Target: a thioesterase from the PVC group.

Target sequence: MARIKLDMDATRLTFHTDLSVRITDINYGRHLGNDAMLGLLQEARLRFLAQAGFSEEDIGGVGMVMGDAVVQFKAVAFYGDELSVGVGLQDVERRTFDLVYRVVRKGDNAVVALAKTGMVAYDYRQNRLARVPDVFLEKMGVKQA

Starting binder sequence: MRRRFDFSDHEDLTLYIRFRGNRVTIIVEYRGRIYRLEVRGPDRIVTLDQVKEAVRTFLRRISNDEDIDLN

In silico complex, binder last:
Amino acid sequence: MARIKLDMDATRLTFHTDLSVRITDINYGRHLGNDAMLGLLQEARLRFLAQAGFSEEDIGGVGMVMGDAVVQFKAVAFYGDELSVGVGLQDVERRTFDLVYRVVRKGDNAVVALAKTGMVAYDYRQNRLARVPDVFLEKMGVKQA
Amino acid sequence: MRRRFDFSDHEDLTLYIRFRGNRVTIIVEYRGRIYRLEVRGPDRIVTLDQVKEAVRTFLRRISNDEDIDLN
């Protein structure tokens, strides 16, 4: 069986961003929808990339795509909750890297979710796999220039 | 008052998603039970929005079939 377990090194959570649970994130079950969590993780990921000048489409001359994701839901979040999302980069390979996420409700510091997304460097112009750029690793604090 | 107390129903929920071309495998693990769905997109690539909708629909179906609230 492929990896279902979430293997997170919490010391890699070097970036934090605040997100509010908005009414558009609420399912009709009256809480943050578990599907909507994927969107919150995407927003946190975009902010993590942007603070170093990157995007999902450009991490230094190529982009990236998601190969897999795992989310462990630990607590329910409600409309109006303020969340702190920690994001980190780990397990770098030639063409892939993992992003890890910890979603915390700020009011009581409860862990709402833990997640990992397996990212694949991808050349959108040539529609093929690519090597993770060195400039990306350098700016994200993984590799010295 | 909220009946969100199916809160215990969410604490042990794990969602796993794997992308392979236009196919997405969604696995939900809840309290030792494992549910699997494979979705094919109409295009070469399945977008995140399509995955979110598939997850929403899948969780709703599991919830109805098992008389629980996973989403």

Every structure and binding outcome described here was predicted by computation rather than measured.

## Candidate 1

The variant with E to K at position 11, L to M at 15, L to H at 70 and N to D at 71 was predicted to bind worse than the starting baseline. Binder M15 added packing against target L38, but the pose shifted and the binder's last two residues lost their hydrogen bonds to target N27, N34 and D35. Target D35 may have repelled the new aspartate. The baseline stood.

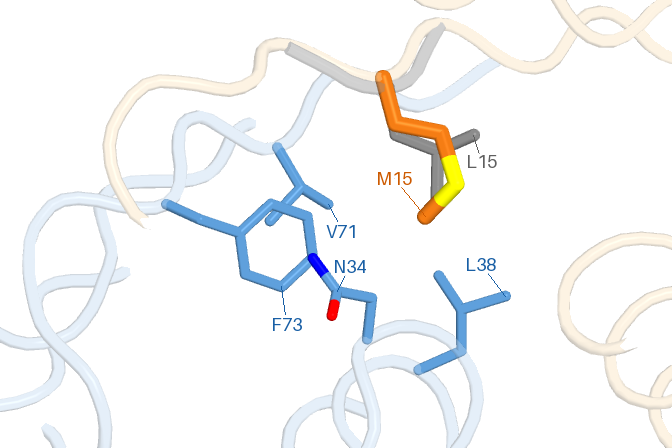
L to M at binder position 15, with the old side chain gray, the new one orange and target N34, L38, V71 and F73 blue. Each close-up shows one of several predicted models, with close polar atoms joined by dashes; the description keeps to bonds found in a majority of the models.

## Candidate 2

Introducing D to A at position 9 and F to I at 19 increased predicted affinity. Binder I19 gave up the ring's packing on target M66 and G67 but kept the backbone hydrogen bond to G67. In a shifted pose, binder Y16 reached target R3, binder R18 formed a salt bridge with target D68, and binder R20 hydrogen-bonded to the target's G67 backbone. Isoleucine favors strands and may have seated this one better, although position 9, which lacked lasting contact, could also have contributed. This became the baseline.

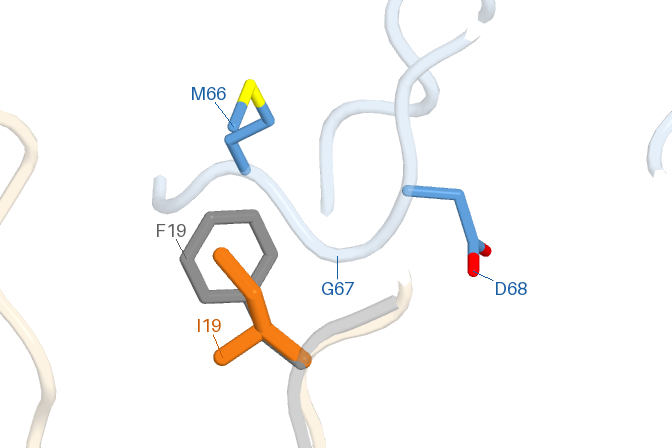
F to I at binder position 19, with target M66, G67 and D68.

## Candidate 3

For I to N at position 17 with I to W at 34, predicted affinity fell sharply, and no reliable pose emerged. Binder I17 had rested against target L38 and A69 while pairing with the A69 backbone; binder I34 had made no stable contact. A polar amide probably suited that hydrophobic patch poorly, though the tryptophan might also have disturbed the binder's fold. Neither was kept.

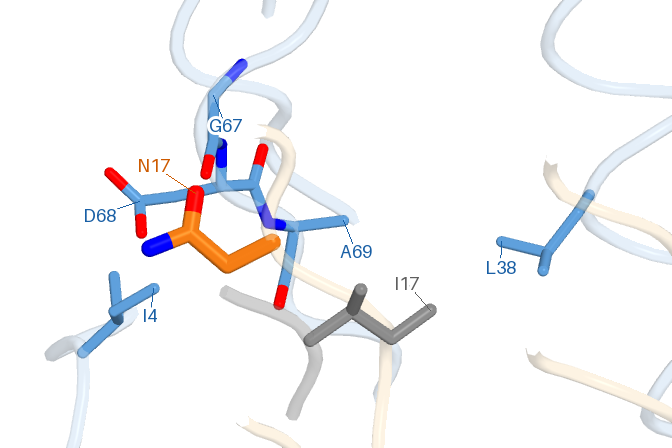
I to N at binder position 17, overlaid on the baseline pose, with target I4, L38 and G67 to A69.

## Candidate 4

The variant with R to W at position 18, I to L at 19, R to H at 20 and N to Q at 71 was expected to bind far worse, and was dropped. Binder W18 spread over target M1 to I4 and D68, binder L19 reached target M66, and binder residue 71 switched its hydrogen bonding from target H31 to N27 and N34. However, both arginine salt bridges to target D68 disappeared, along with binder R20's bond to target G67. Extra packing apparently could not replace them.

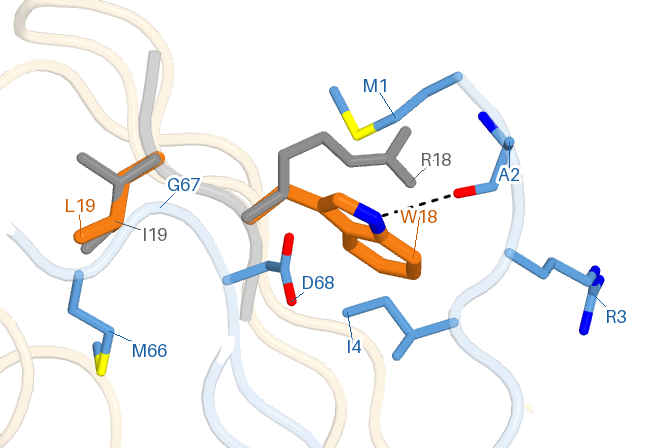
R to W at binder position 18 and I to L at 19, with target M1 to I4 and M66 to D68.

## Candidate 5

Introducing F to L at position 7, S to D at 8, I to R at 45 and D to Y at 65 raised computed affinity. Binder L7 packed against target F78, where phenylalanine had held no lasting contact, and binder H10 gained target V76. Binder R45 lay against target V65 and Y122, whereas isoleucine had only grazed Y122. Arginine's longer reach plausibly helped, but no mutation was isolated. Binder positions 8 and 65 stayed off the interface. All four mutations entered the baseline.

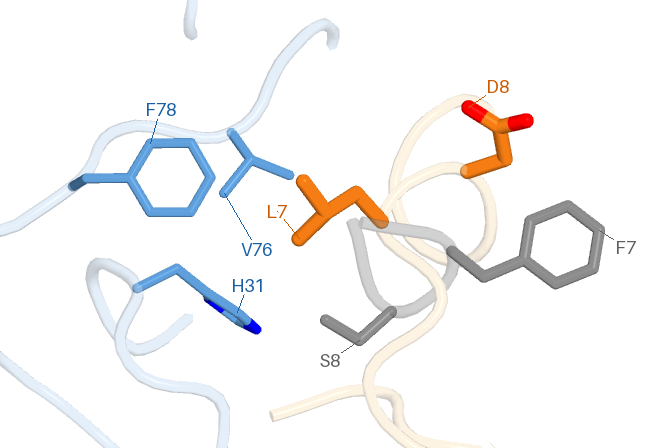
F to L at binder position 7 and S to D at 8, with target H31, V76 and F78.

## Candidate 6

For V to L at position 51 with V to K at 55, modelled affinity fell steeply. Binder L51 lost valine's faint contact with target L38. Binder K55 pressed against target D35 and L38, while binder K52 left L38 and binder R56 exchanged packing on D35 for a salt bridge. A long, charged side chain beside the target's leucine may have disrupted the helix's fit. The baseline was retained.

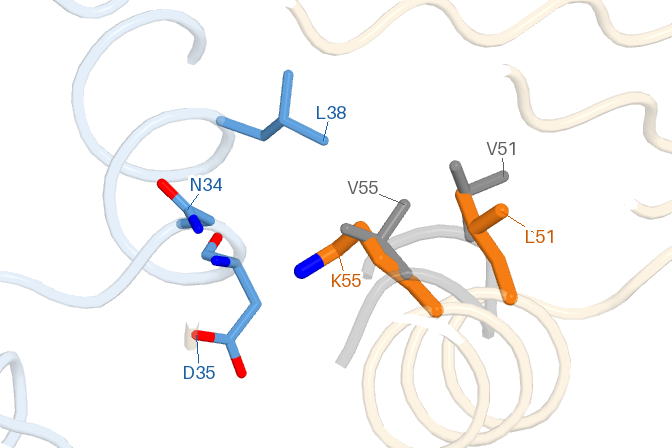
V to K at binder position 55 and V to L at 51, with target N34, D35 and L38.

## Candidate 7

The variant with T to L at position 14, R to H at 18, I to Y at 19 and K to M at 52 was predicted to bind much worse. Binder L14 traded target Q72 for I4 and V70, binder Y19 covered target M66 and G67, and binder M52 added target G39. The pose shifted, separating binder H10, R20 and R45 from target V76, G67 and Y122, respectively. The bulky tyrosine may have undone the strand's seating. Nothing was carried forward.

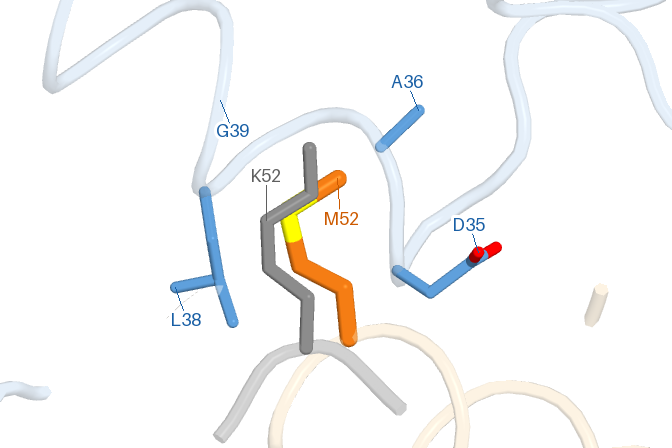
K to M at binder position 52, with target D35, A36, L38 and G39.

## Candidate 8

Introducing F to P at position 5, L to F at 13, R to H at 45 and R to I at 56 decreased predicted affinity. Binder F13 added target N34, binder I56 still touched target D35, and position 5 remained unengaged. The clearest loss was at binder H45, perhaps too short to reach target V65 and Y122. The baseline stood.

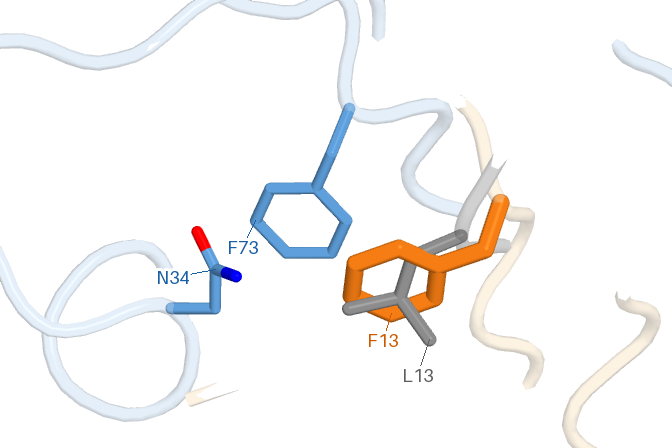
L to F at binder position 13, with target N34 and F73.

## Candidate 9

For H to A at position 10 with E to I at 11, computed affinity stayed about level. Binder A10 lost the packing on target V76, while binder I11 settled against target K74 and A75. Target N34 gained hydrogen bonds with the binder's backbone at 7, 8 and 10 but lost the one at 70. These exchanges seemed to cancel, and the mutations were not adopted.

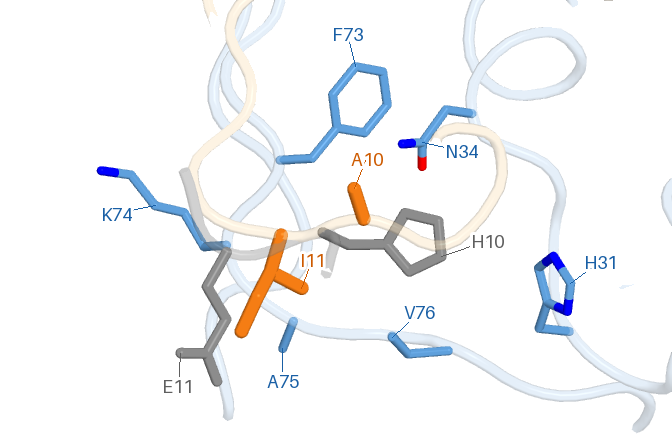
H to A at binder position 10 and E to I at 11, with target N34 and F73 to V76.

## Candidate 10

The variant with D to E at position 12, I to Q at 17, R to Q at 18 and L to E at 48 was predicted to bind far worse, and could not be placed with confidence. Binder I17 and L48 had both packed against target L38, whereas binder D12 and R18 had only skimmed the surface. Making both hydrophobic partners polar was the likeliest cause. The candidate was discarded.

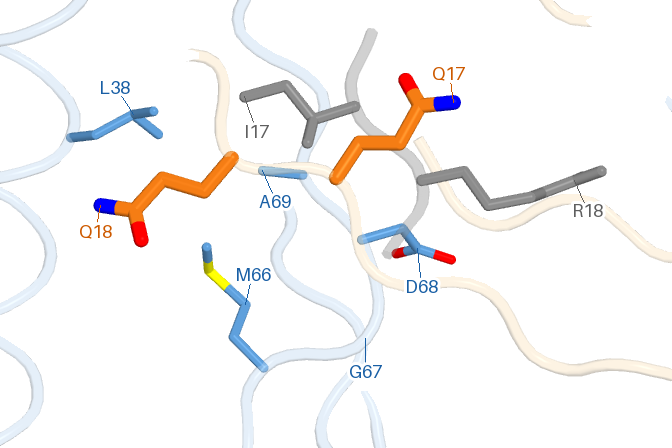
I to Q at binder position 17 and R to Q at 18, with target L38 and M66 to A69.

## Candidate 11

Introducing I to V at position 17 and R to D at 18 lowered expected affinity. Binder V17, one carbon smaller, kept its backbone bond to target A69 but no longer reached L38. Binder D18 put a negative charge near target D68. Lost packing, repulsion or both could have explained the decline, and neither mutation was kept.

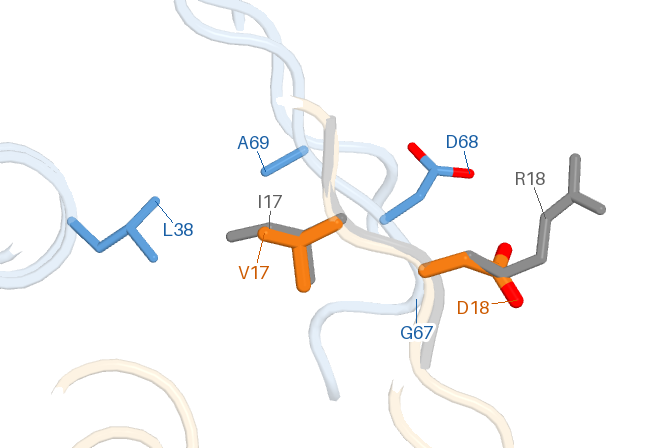
I to V at binder position 17 and R to D at 18, with target L38, G67, D68 and A69.

## Candidate 12

For L to M at position 13 with R to E at 44, predicted affinity held roughly steady. Binder M13 preserved the packing and backbone bond with target F73 and also reached N34. Binder E44 lost only a marginal contact with target N127. Both changes looked tolerable, but the baseline remained.

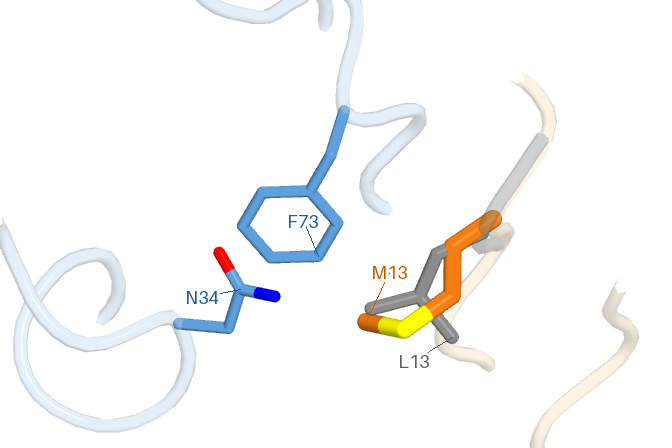
L to M at binder position 13, with target N34 and F73.

## Candidate 13

The variant with Y to R at position 16 and R to Y at 45 was expected to bind worse. Binder R16 kept target I4 and V70 but lost target R3, possibly through repulsion between the arginines. Binder Y45 hydrogen-bonded to target Y122 instead of packing against it and V65, perhaps a poor exchange. Both mutations were set aside.

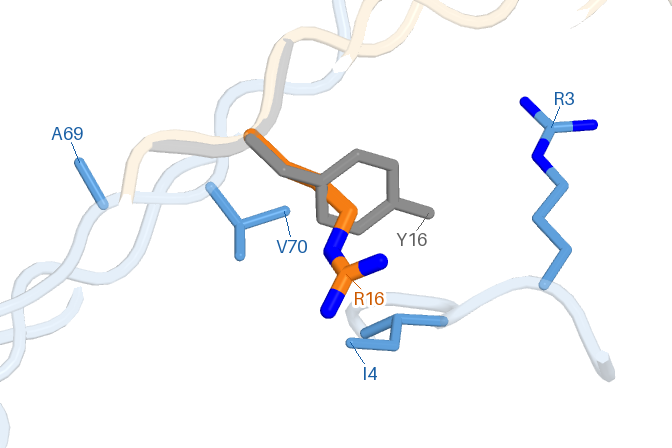
Y to R at binder position 16, with target R3, I4, A69 and V70.

## Candidate 14

Introducing L to T at position 7, Y to Q at 16, R to Y at 20 and K to L at 52 reduced modelled affinity. Binder T7 lost target F78, binder Q16 retained only target I4, and binder Y20 gave up the bonds to target G67 and D68. Binder L52 still met target L38. The scattered losses probably outweighed new packing elsewhere on target M66 and D35. The baseline was unchanged.

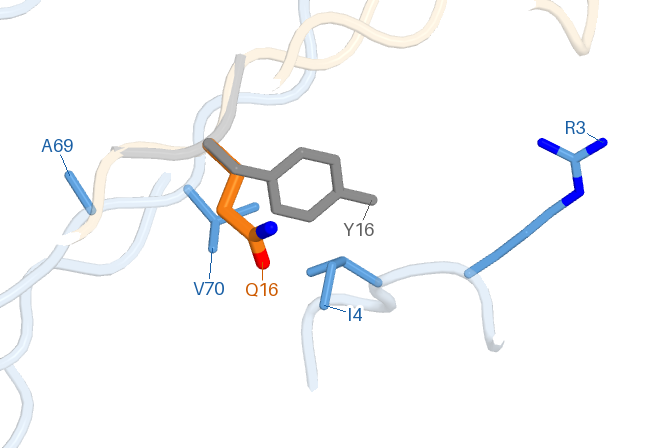
Y to Q at binder position 16, with target R3, I4, A69 and V70.

## Candidate 15

For L to Y at position 13, Y to D at 16, E to L at 29 and L to K at 59, predicted affinity fell. Binder Y13 and K59 hydrogen-bonded to target N34, and the lysine paired with target D35. But the pose moved, binder D16 lost tyrosine's packing, and binder L29 could not form glutamate's salt bridge with target R3. The new polar bonds apparently did not compensate, and the candidate was dropped.

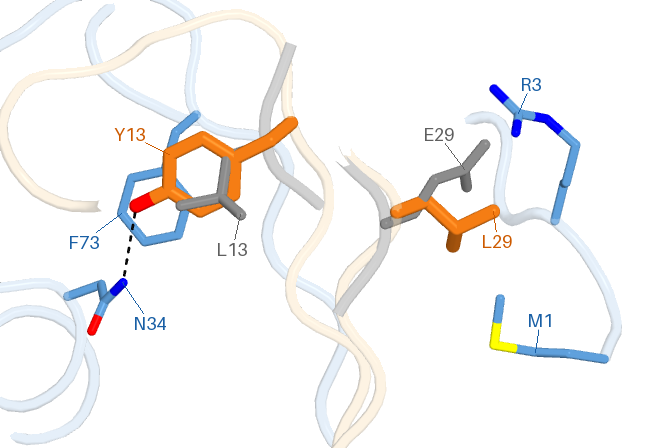
L to Y at binder position 13 and E to L at 29, with target M1, R3, N34 and F73.

## Candidate 16

The variant with F to L at position 5, L to A at 13, E to P at 29 and R to F at 44 was computed to bind far worse. Binder A13 kept only its backbone bond to target F73, binder P29 lost target R3, and binder H10 left target V76. Binder F44 gained target N127, while binder L5 stayed clear. Proline lacks a backbone amide hydrogen and may have damaged the binder's second strand. The baseline stood.

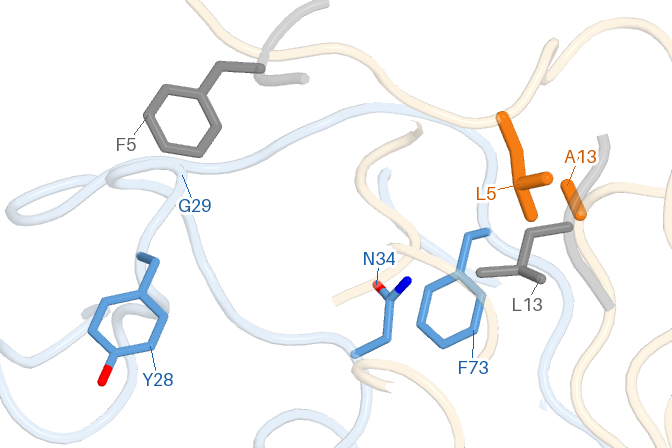
L to A at binder position 13 and F to L at 5, with target Y28, G29, N34 and F73.

## Candidate 17

Introducing F to I at position 5, L to Y at 13, R to Y at 18 and R to S at 45 decreased predicted affinity. Binder Y13 added a hydrogen bond and packing with target N34, and contacts at 5 and 18 were unchanged. Binder S45 lost target V65 and Y122, again suggesting that this patch needed a long side chain. None was retained.

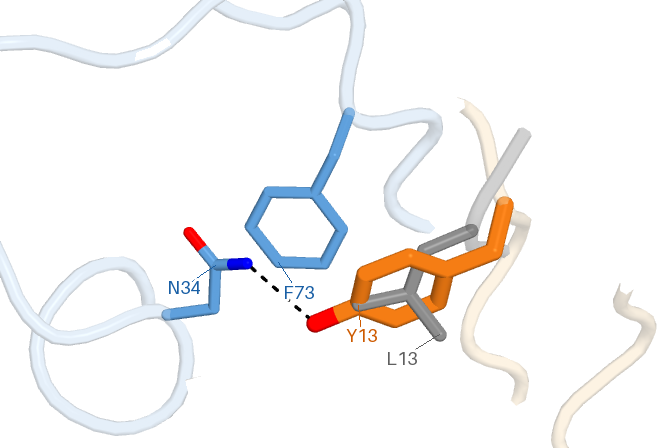
L to Y at binder position 13, with target N34 and F73.

## Candidate 18

For Y to H at position 16 with E to A at 29, expected affinity stayed about level, and the baseline was kept. Binder H16 only brushed target I4, A69 and V70, and binder A29 lost the salt bridge to target R3. The contacts did not explain this tolerance, which suggested that earlier declines involving these positions arose from the particular replacements or their accompanying mutations.

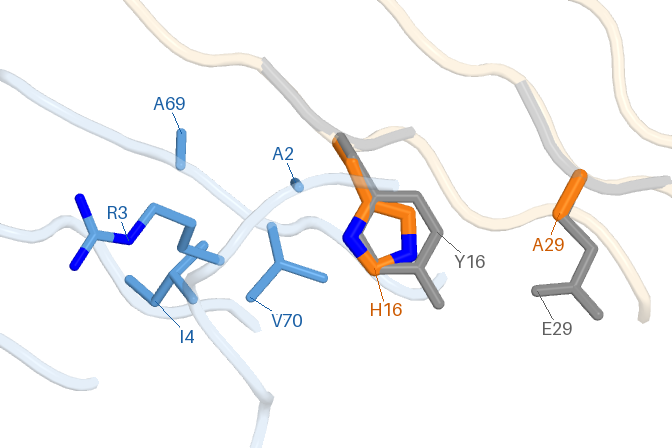
Y to H at binder position 16 and E to A at 29, with target R3, I4, A69 and V70.

## Candidate 19

The variant with L to S at position 13 and L to F at 48 was predicted to bind about as well as the baseline, and was not adopted. Binder S13 lost packing on target F73 but kept the backbone bond, and binder F48 covered target L38 and Q42 as leucine had. A new salt bridge from binder D12 to target K74, and packing of binder V55 on target L38, may have offset the loss.

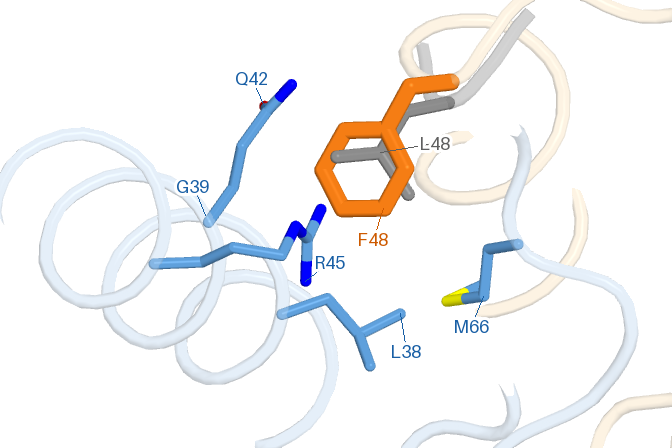
L to F at binder position 48, with target L38, G39, Q42, R45 and M66.

## Final design

Candidate 5 was the best overall and was predicted to bind far better than the start. It carried its own four mutations and the two from candidate 2.

Final binder sequence: MRRRFDLDAHEDLTLYIRIRGNRVTIIVEYRGRIYRLEVRGPDRRVTLDQVKEAVRTFLRRISNYEDIDLN

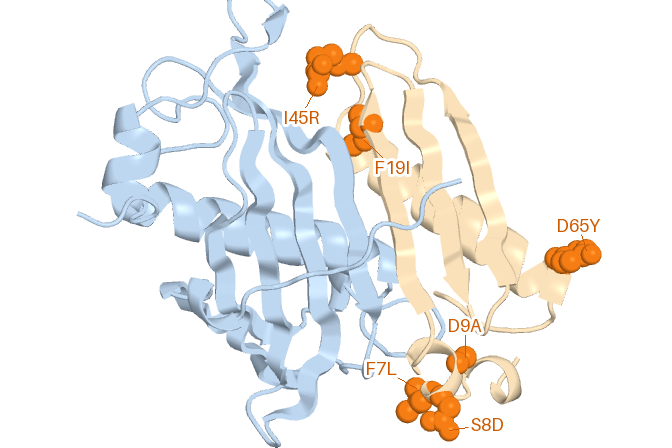
The final complex, with the target pale blue, the binder pale orange and side chains that differ from the start as orange spheres.

## What the predictions favored

The modelled interface centered on strand pairing, with the backbones of binder positions 13, 15, 17 and 19 bonded to target F73, V71, A69 and G67. Because mutations always came in groups, each side-chain preference remained an inference.

Around target L38, the predictions favored hydrophobic binder residues: isoleucine at 17, leucine or phenylalanine at 48, and compact valines nearby at 51 and 55. They also favored isoleucine at 19, arginines at 18 and 20 near target D68, arginine at 45 against target V65 and Y122, and leucine at 7 against target F78. Binder position 13 accepted methionine or serine, 16 accepted histidine, and 29 accepted alanine.

The binder changes to avoid were polar residues at 17 and 48, lysine at 55, an acid at 18, aromatic rings at 19, loss of arginine at 20 or 45, and proline in the second strand. Added contacts did not raise predicted affinity when the hydrophobic patch or the charge pairing beside the strand was disturbed.